# Editing an antibody against a Pedobacter helix bundle

The target is a four helix bundle protein from an unclassified Pedobacter, or possibly one domain of it.

Target sequence: MKGWQVSFKLSNEIDIIAKSFPRIELFSLANQIKKAADSVNLNIAEGCMGQSKAEFSRFLTYSVRSGLEVVSCLFMAFSRDYITETEFKRLYAEYEQLCKMISKLKNSL

The site lay mainly on two neighbouring helices and their connecting loop, a surface mixing aromatic and charged residues. The binder was an antibody Fv.

Starting design: VH: QVQLQQSGPELVKPGVSVKISCKASGYSSITADMYWVKQRPGQGLEWIGWIFPSTGYIKYNEKFKGKATLTADTSSSTASMQLSSLTSEDSAVYFCARRESEESLYWGQGTSVTVSS VL: DIVLTQSPASLAVSLGQRATISCRASESLIWKGEQKLNWYQQKPGQPPKLLIYRASNLASGIPARFSGSGSRTDFTLTINPVEADDVATYYCQQDKKRPLTFGSGTKLEIK

Computed backbone of the complex, before any changes:
């Protein structure tokens, strides 16, 4: 499943980037962005295990919401100078594309 | 490829404001973000700020807060910069620029602003 | 702000010889293993043109006689051999930390 594979790759990239945040963020922004990124993947996986289209759609909605949370955290990291513009723009674009892919899957159910 | 077309030169008196526009054409990235840069004769280049139109996020160089105001209109693919309370220190060439990748940086042709007494 | 100090301010070099331009940063430009320094060429009446990104990588369409080297705080742009078309002002620029900052420029002339 493409959405699962992309979200898995991106969650690993987010983990690497969050490790570079200042220590003051260890239990705040760094933790928040990692949890949100992991949740995108985990909600897709849990939705795939569901026994109905309604349950699958519900978990895909949670997955999109988690992706939007990652985007918000990316803006915070960028505004605080923890990531460069190039890093920010690339990850922003990839999460926007991922959220669109998940929404398209949801709408096809 | 992206083309950035800036508005024409401005000759103005001290104390007024001007608005410089930068219209993007051609196929470009979904972000539509824009840099603004100032260059005075014999001086280096100064980054003014950066606008990300899809969310309205703007990052200013602190030196230009209160001097420059960045806006964008995504429906017309136009970014704008207003310079307020002009003085002779504001006489410069102003560029808009858009980065599509690490090695793909597109610049407008520049807009000359001359503040004369 | 990160200050970039270029030297020399101007340089005259004979055709076919090597030109060397230095840029020193007020702090390390290493960001996650990468050197966040770029070089630009600007001819009169034109916008800047990207030559080198991440200290040593040639931008698309730039001749191989341009090269960048250095690390951390000390960087060099080398033009070898110098050609007539290289008469311009050269700027280093850092993109590690906002505000983005530029060196004061080095004007290259042919002797």
């Amino acid at each position: 499943m493409k959405g699962w594979q992309v979200s898995f790759k991106l969650s690993n990239e987010i983990d690497i980037i969050a490790k570079s945040f200042p220590r003051i963020e260890l239990f705040s922004l760094a933790n928040q962005i990692k949890k949100a990124a992991d949740s995108v993947n985990l909600n897709i996986a849990e939705g795939c295990m569901g026994q109905s289209k309604a349950e699958f759609s519900r978990f895909l909605t949670y997955s999109v919401r988690s992706g939007l949370e990652v985007v918000s955290c990316l803006f915070m990291a960028f505004s605080r100078d923890y990531i460069t513009e190039t890093e920010f723009k690339r990850l922003y674009a990839e999460y926007e594309q991922l959220c669109k892919m998940i929404s398209k899957l949801k709408n096809s159910l | 490829q992206v083309q950035l077309q800036q508005s024409g030169p401005e000759l103005v008196k001290p104390g007024v404001s001007v608005k410089i526009s930068c219209k993007a054409s051609g196929y470009s990235s979904i972000t539509a973000d824009m840099y603004w840069v100032k260059q005075r004769p014999g001086q280096g280049l100064e980054w003014i700020g950066w606008i990300f139109p899809s969310t309205g996020y703007i990052k200013y160089n602190e030196k230009f807060k209160g001097k420059a105001t960045l806006t964008a209109d995504t429906s017309s693919s136009t970014a704008s910069m207003q310079l307020s309370s002009l003085t002779s220190e504001d006489s410069a060439v102003y560029f808009c620029a858009r980065r599509e990748s690490e090695e793909s940086l597109y610049w407008g042709q520049g807009t000359s602003v001359t503040v004369s007494s | 702000d990160i200050v970039l100090t270029q030297s020399p301010a101007s340089l005259a070099v004979s055709l076919g010889q090597r030109a060397t331009i230095s840029c020193r940063a007020s702090e390390s430009l290493i960001w996650k293993g990468e050197q966040k320094l770029n070089w630009y060429q600007q001819k009169p009446g034109q916008p800047p043109k990207l030559l080198i990104y991440r200290a040593s990588n040639l931008a698309s369409g730039i001749p191989a006689r341009f090269s960048g080297s250095g690390s951390r705080t000390d960087f060099t742009l080398t033009i070898n051999p110098v050609e007539a078309d290289d008469v311009a002002t050269y700027y280093c620029q850092q993109d590690k930390k906002r505000p983005l900052t530029f060196g004061s420029g080095t004007k290259l002339e042919i002797k």

Binder residues carry H: or L: for the heavy or light chain, target residues have no prefix, and numbering runs sequentially along each chain. All structures and outcomes here were computed, so they are plausible predictions that no experiment has checked. Each candidate was made from, and compared with, the best so far, called the working design.

1. H:Y35L decreased predicted affinity. The tyrosine in CDR-H1 had rested against E85 and hydrogen-bonded to it. Leucine cannot make that bond, a possible reason for the loss, although the edited binder could not be placed reliably.

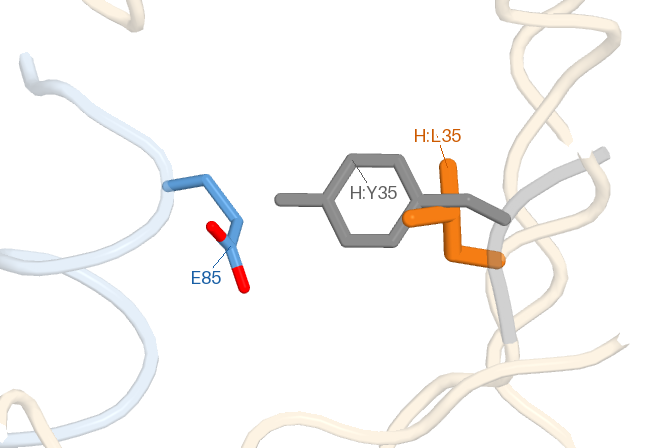
H:Y35L beside E85, with the old side chain gray, the new one orange and the target blue. Each close-up shows one of several predicted models, with close polar atoms joined by dashes; only those that persist from model to model count as bonds in the text.

2. With H:D33W, predicted affinity fell. This CDR-H1 aspartate had formed a salt bridge with K89 while sitting close to the like charge of E85. Tryptophan removed both attraction and repulsion, and may have been too bulky, but its contacts were uncertain.

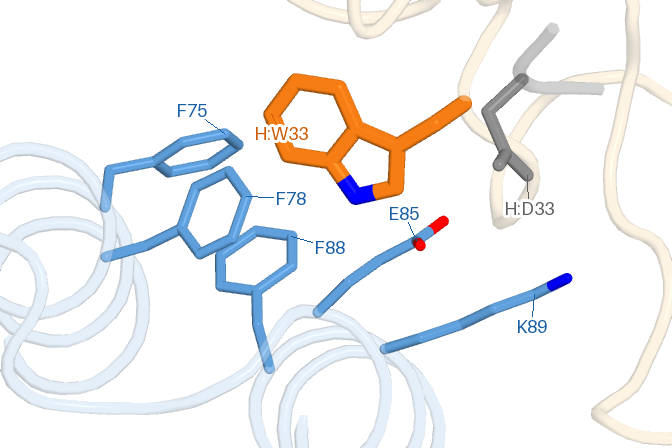
H:D33W with target residues F75, F78, E85, F88 and K89.

3. The pair H:W50K/H:R99Q lowered predicted affinity. H:W50 had lain against F78, E85, F88 and K89 and hydrogen-bonded to E85, while H:R99 had made a backbone hydrogen bond to K89. Losing the broad ring could have been costly, but no dependable structure emerged and neither edit was tested alone.

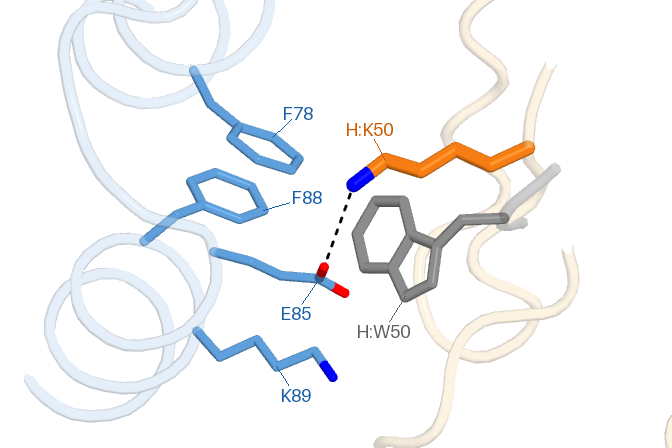
H:W50K with target residues F78, E85, F88 and K89.

4. Predicted affinity decreased with H:D33P/H:Y35M. The new side chains could supply neither the salt bridge to K89 nor the hydroxyl bond to E85, and proline may also have strained CDR-H1. The binding geometry was unclear, as was each edit's share of the loss.

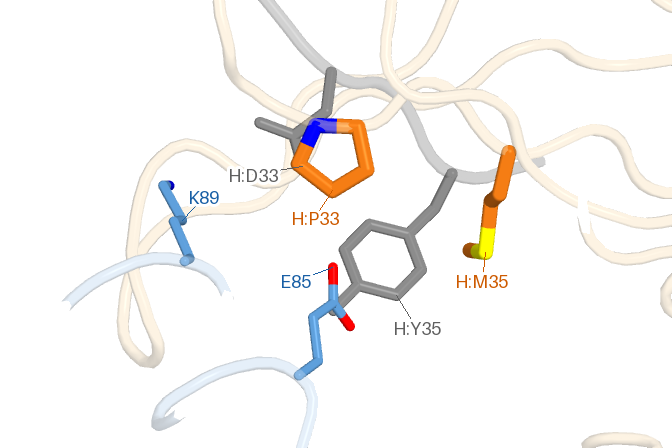
H:D33P/H:Y35M beside the target's E85 and K89.

5. H:Y35R reduced predicted affinity. Arginine could in principle pair with E85, the tyrosine's partner, but no trustworthy arrangement showed this. Together with the leucine result, that suggested a preference for a hydroxyl held in place by a rigid ring.

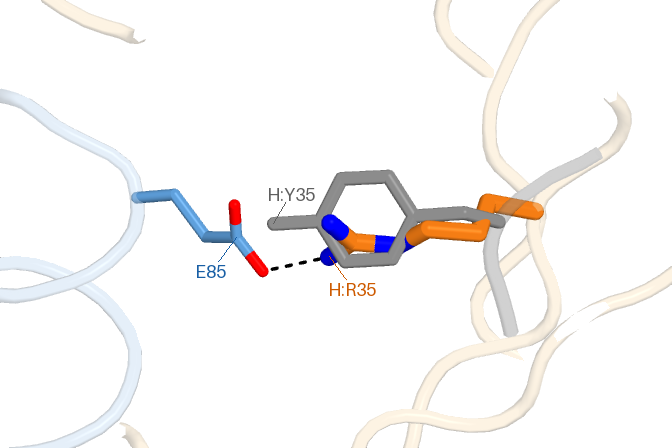
H:Y35R beside the target's E85.

6. The candidate carrying H:Y57S had lower predicted affinity. The CDR-H2 tyrosine had covered F75, F78 and S79. Serine was probably too short to reach across this largely aromatic patch, though its position remained unresolved.

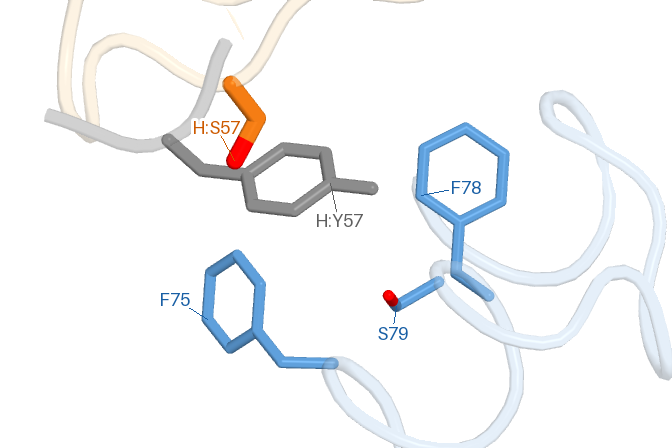
H:Y57S with target residues F75, F78 and S79.

7. H:R99K left predicted affinity essentially unchanged. Lysine kept the positive charge in CDR-H3 and the backbone hydrogen bond to K89, which may explain the tolerance. Elsewhere, L:W31 lost contact with I83. The edit was not kept, and the starting sequence remained the working design.

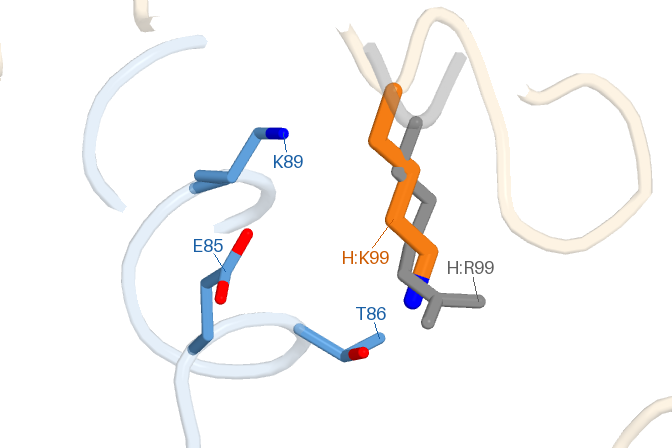
H:R99K with target residues E85, T86 and K89.

8. Predicted affinity dropped with H:Y57H. The modelled complex was too uncertain to read, but histidine is smaller and more polar than tyrosine. Like serine, it probably offered too little nonpolar surface to F75 and F78.

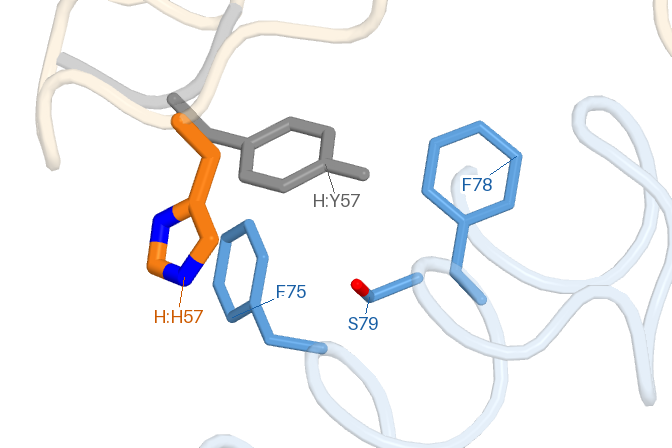
H:Y57H with target residues F75, F78 and S79.

9. L:W31F increased predicted affinity and entered the working design. The smaller CDR-L1 ring still lay along Y82, I83 and T84, but gave up tryptophan's hydrogen bond to E87. L:K32 gained a hydrogen bond to the Y82 backbone and H:T31 met K89, while H:W50 and H:Y57 lost some packing. A better fit against the target's loop may have outweighed those losses.

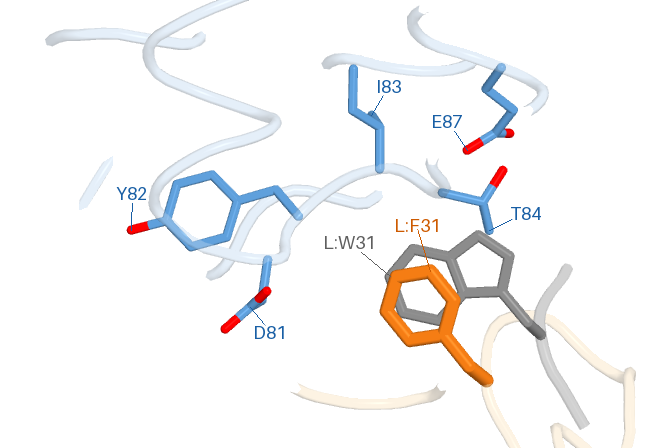
L:W31F with target residues D81, Y82, I83, T84 and E87.

10. L:R98T brought a large decrease in predicted affinity. The CDR-L3 arginine had formed a salt bridge with D81, leaned on F78 and hydrogen-bonded to its backbone. Threonine is short and neutral, and this working design apparently could not compensate. Where it would sit was uncertain.

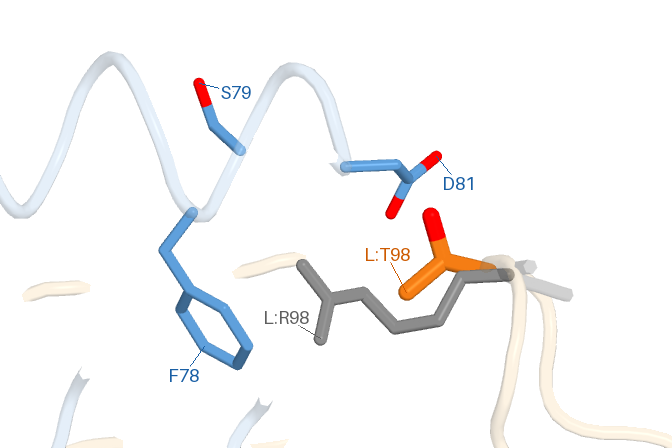
L:R98T with target residues F78, S79 and D81.

11. Predicted affinity rose with H:D33F, which was carried forward. Phenylalanine surrendered the K89 salt bridge but nestled against F75, F78, E85 and F88. The negative charge beside E85 was gone, and H:R99 formed a salt bridge with that glutamate. Tryptophan had also removed the charge, so ring size probably mattered, although it was tried in an earlier background.

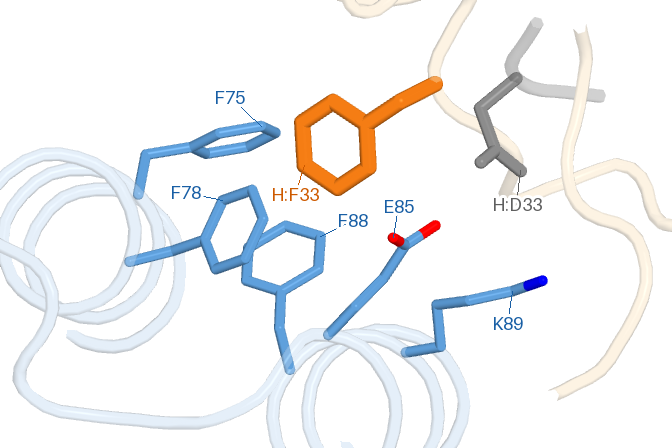
H:D33F with target residues F75, F78, E85, F88 and K89.

12. H:T31Y/L:R98T raised predicted affinity, and both edits were kept. Where H:T31 had touched only Y92, tyrosine also reached A93 and E96, hydrogen-bonding to the latter. L:T98 traded the D81 salt bridge for a hydrogen bond and retained a backbone bond to that residue. H:K59 gained a bond to the S79 backbone, while H:S54 lost its bond to Y92. The same light-chain edit had been costly in candidate 10, so its effect seemed to depend on context, perhaps H:Y31, H:F33 or both.

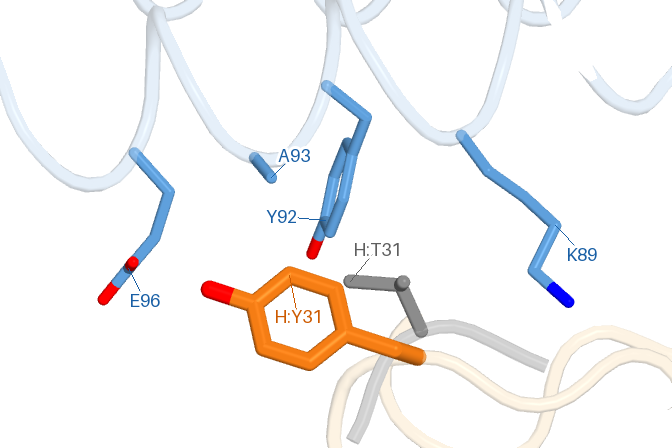
H:T31Y with target residues K89, Y92, A93 and E96.

13. With H:F52E/H:E102S, predicted affinity decreased sharply, and no reliable binding arrangement was found. H:F52 had sat among F75, F88 and Y92, whereas H:E102 had only grazed T86. Putting a carboxylate into that aromatic cluster was the likelier cause, though the edits were not separated.

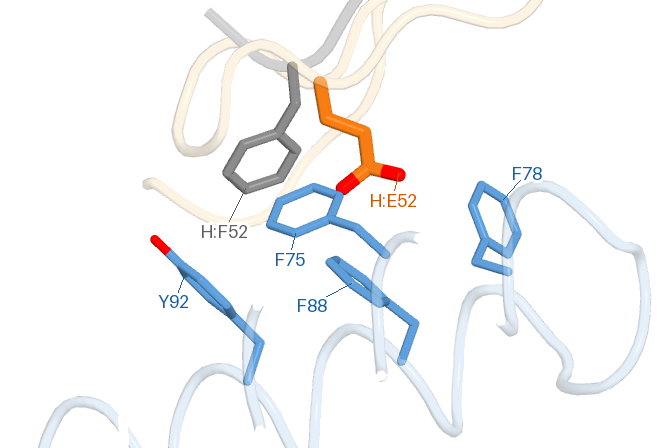
H:F52E laid onto the earlier design's pose, with target residues F75, F78, F88 and Y92.

14. H:F33I lowered predicted affinity. Isoleucine kept contact with F78 and E85 and picked up K89, but no longer reached F75 or F88. Hydrophobicity alone seemed insufficient here, with a flat ring suiting the surrounding phenylalanines better than a branched chain.

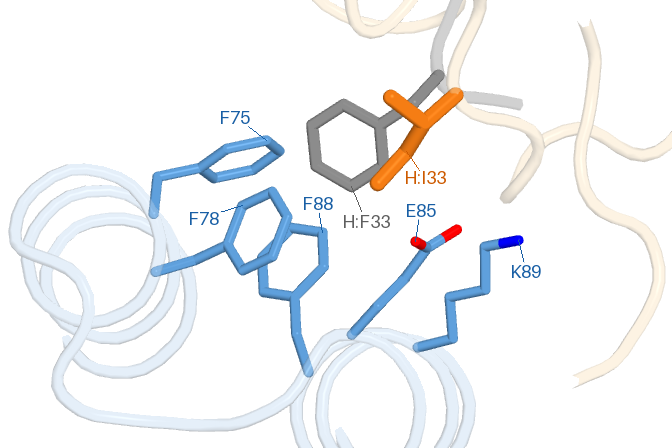
H:F33I with target residues F75, F78, E85, F88 and K89.

15. L:K32A/L:T98Y caused a steep fall in predicted affinity. Alanine touched I17 but lost lysine's salt bridge with E87 and its hydrogen bonds to S20 and the Y82 backbone. Tyrosine engaged T84 and E85 in place of D81. The whole binder shifted, and H:Y31 lost its bond to E96. Either original residue, or both, may have helped hold the orientation.

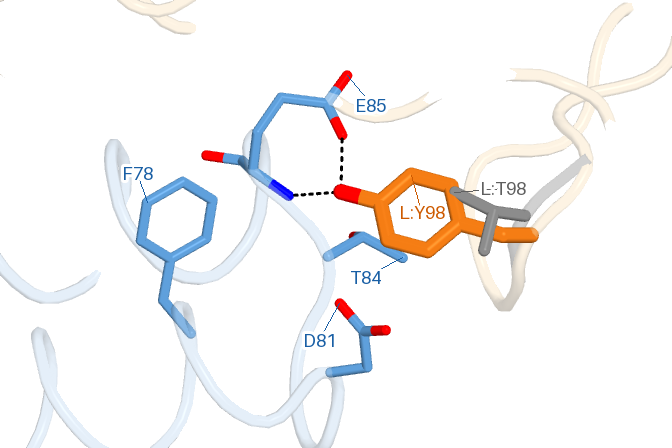
L:T98Y with the old binder laid onto the new pose, beside target residues F78, D81, T84 and E85.

16. Predicted affinity increased with H:S54R/L:K97R, and both edits were adopted. The serine had only brushed Y92, whereas H:R54 formed a salt bridge with E96, despite the positive K100 nearby. L:R97 settled against D81, which the lysine had scarcely reached. Both changes gave acidic residues a closer positive partner, and either could have driven the gain.

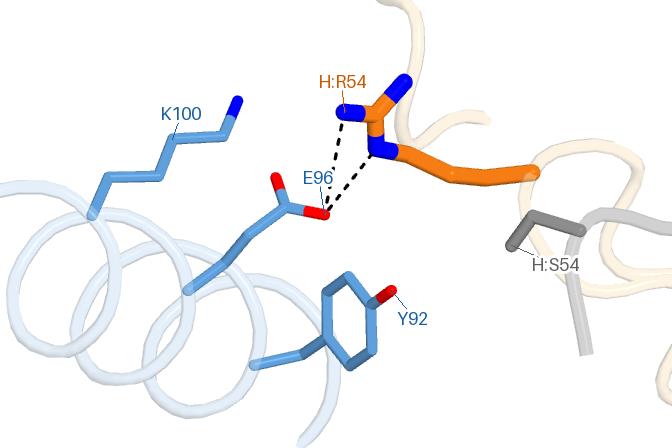
H:S54R with target residues Y92, E96 and K100.

Candidate 16 was the best overall, with predicted affinity far above that of the start. It carried H:T31Y/H:D33F/H:S54R/L:W31F/L:K97R/L:R98T.

Final design: VH: QVQLQQSGPELVKPGVSVKISCKASGYSSIYAFMYWVKQRPGQGLEWIGWIFPRTGYIKYNEKFKGKATLTADTSSSTASMQLSSLTSEDSAVYFCARRESEESLYWGQGTSVTVSS VL: DIVLTQSPASLAVSLGQRATISCRASESLIFKGEQKLNWYQQKPGQPPKLLIYRASNLASGIPARFSGSGSRTDFTLTINPVEADDVATYYCQQDKRTPLTFGSGTKLEIK

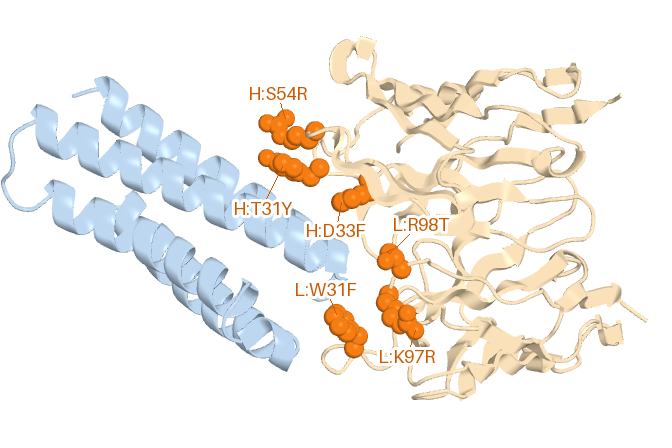
The final complex, with the target pale blue, the binder pale orange and side chains that differ from the start as orange spheres.

The predictions favor a binder that meets the target's F75, F78, F88 and Y92 with aromatic rings: phenylalanine at H:33 and H:52, tryptophan at H:50, and tyrosine at H:31 and H:57. Along the loop from Y82 to T84, they favor phenylalanine over tryptophan at L:31.

Around that core, they favor hydrogen-bond donors or positive charges facing the target's acids. In the final model, H:Y35 served E85, H:Y31 and H:R54 served E96, and L:K32 served E87, while H:K59, L:R97 and L:T98 gathered around D81. Threonine at L:98 was acceptable only alongside the heavy-chain changes, and H:99 tolerated either arginine or lysine.

The predictions argue against charged or small polar side chains facing the aromatic patch, tryptophan or isoleucine at H:33, and replacing H:Y35. They also disfavor removing the lysine at L:32 while placing a bulky ring at L:98.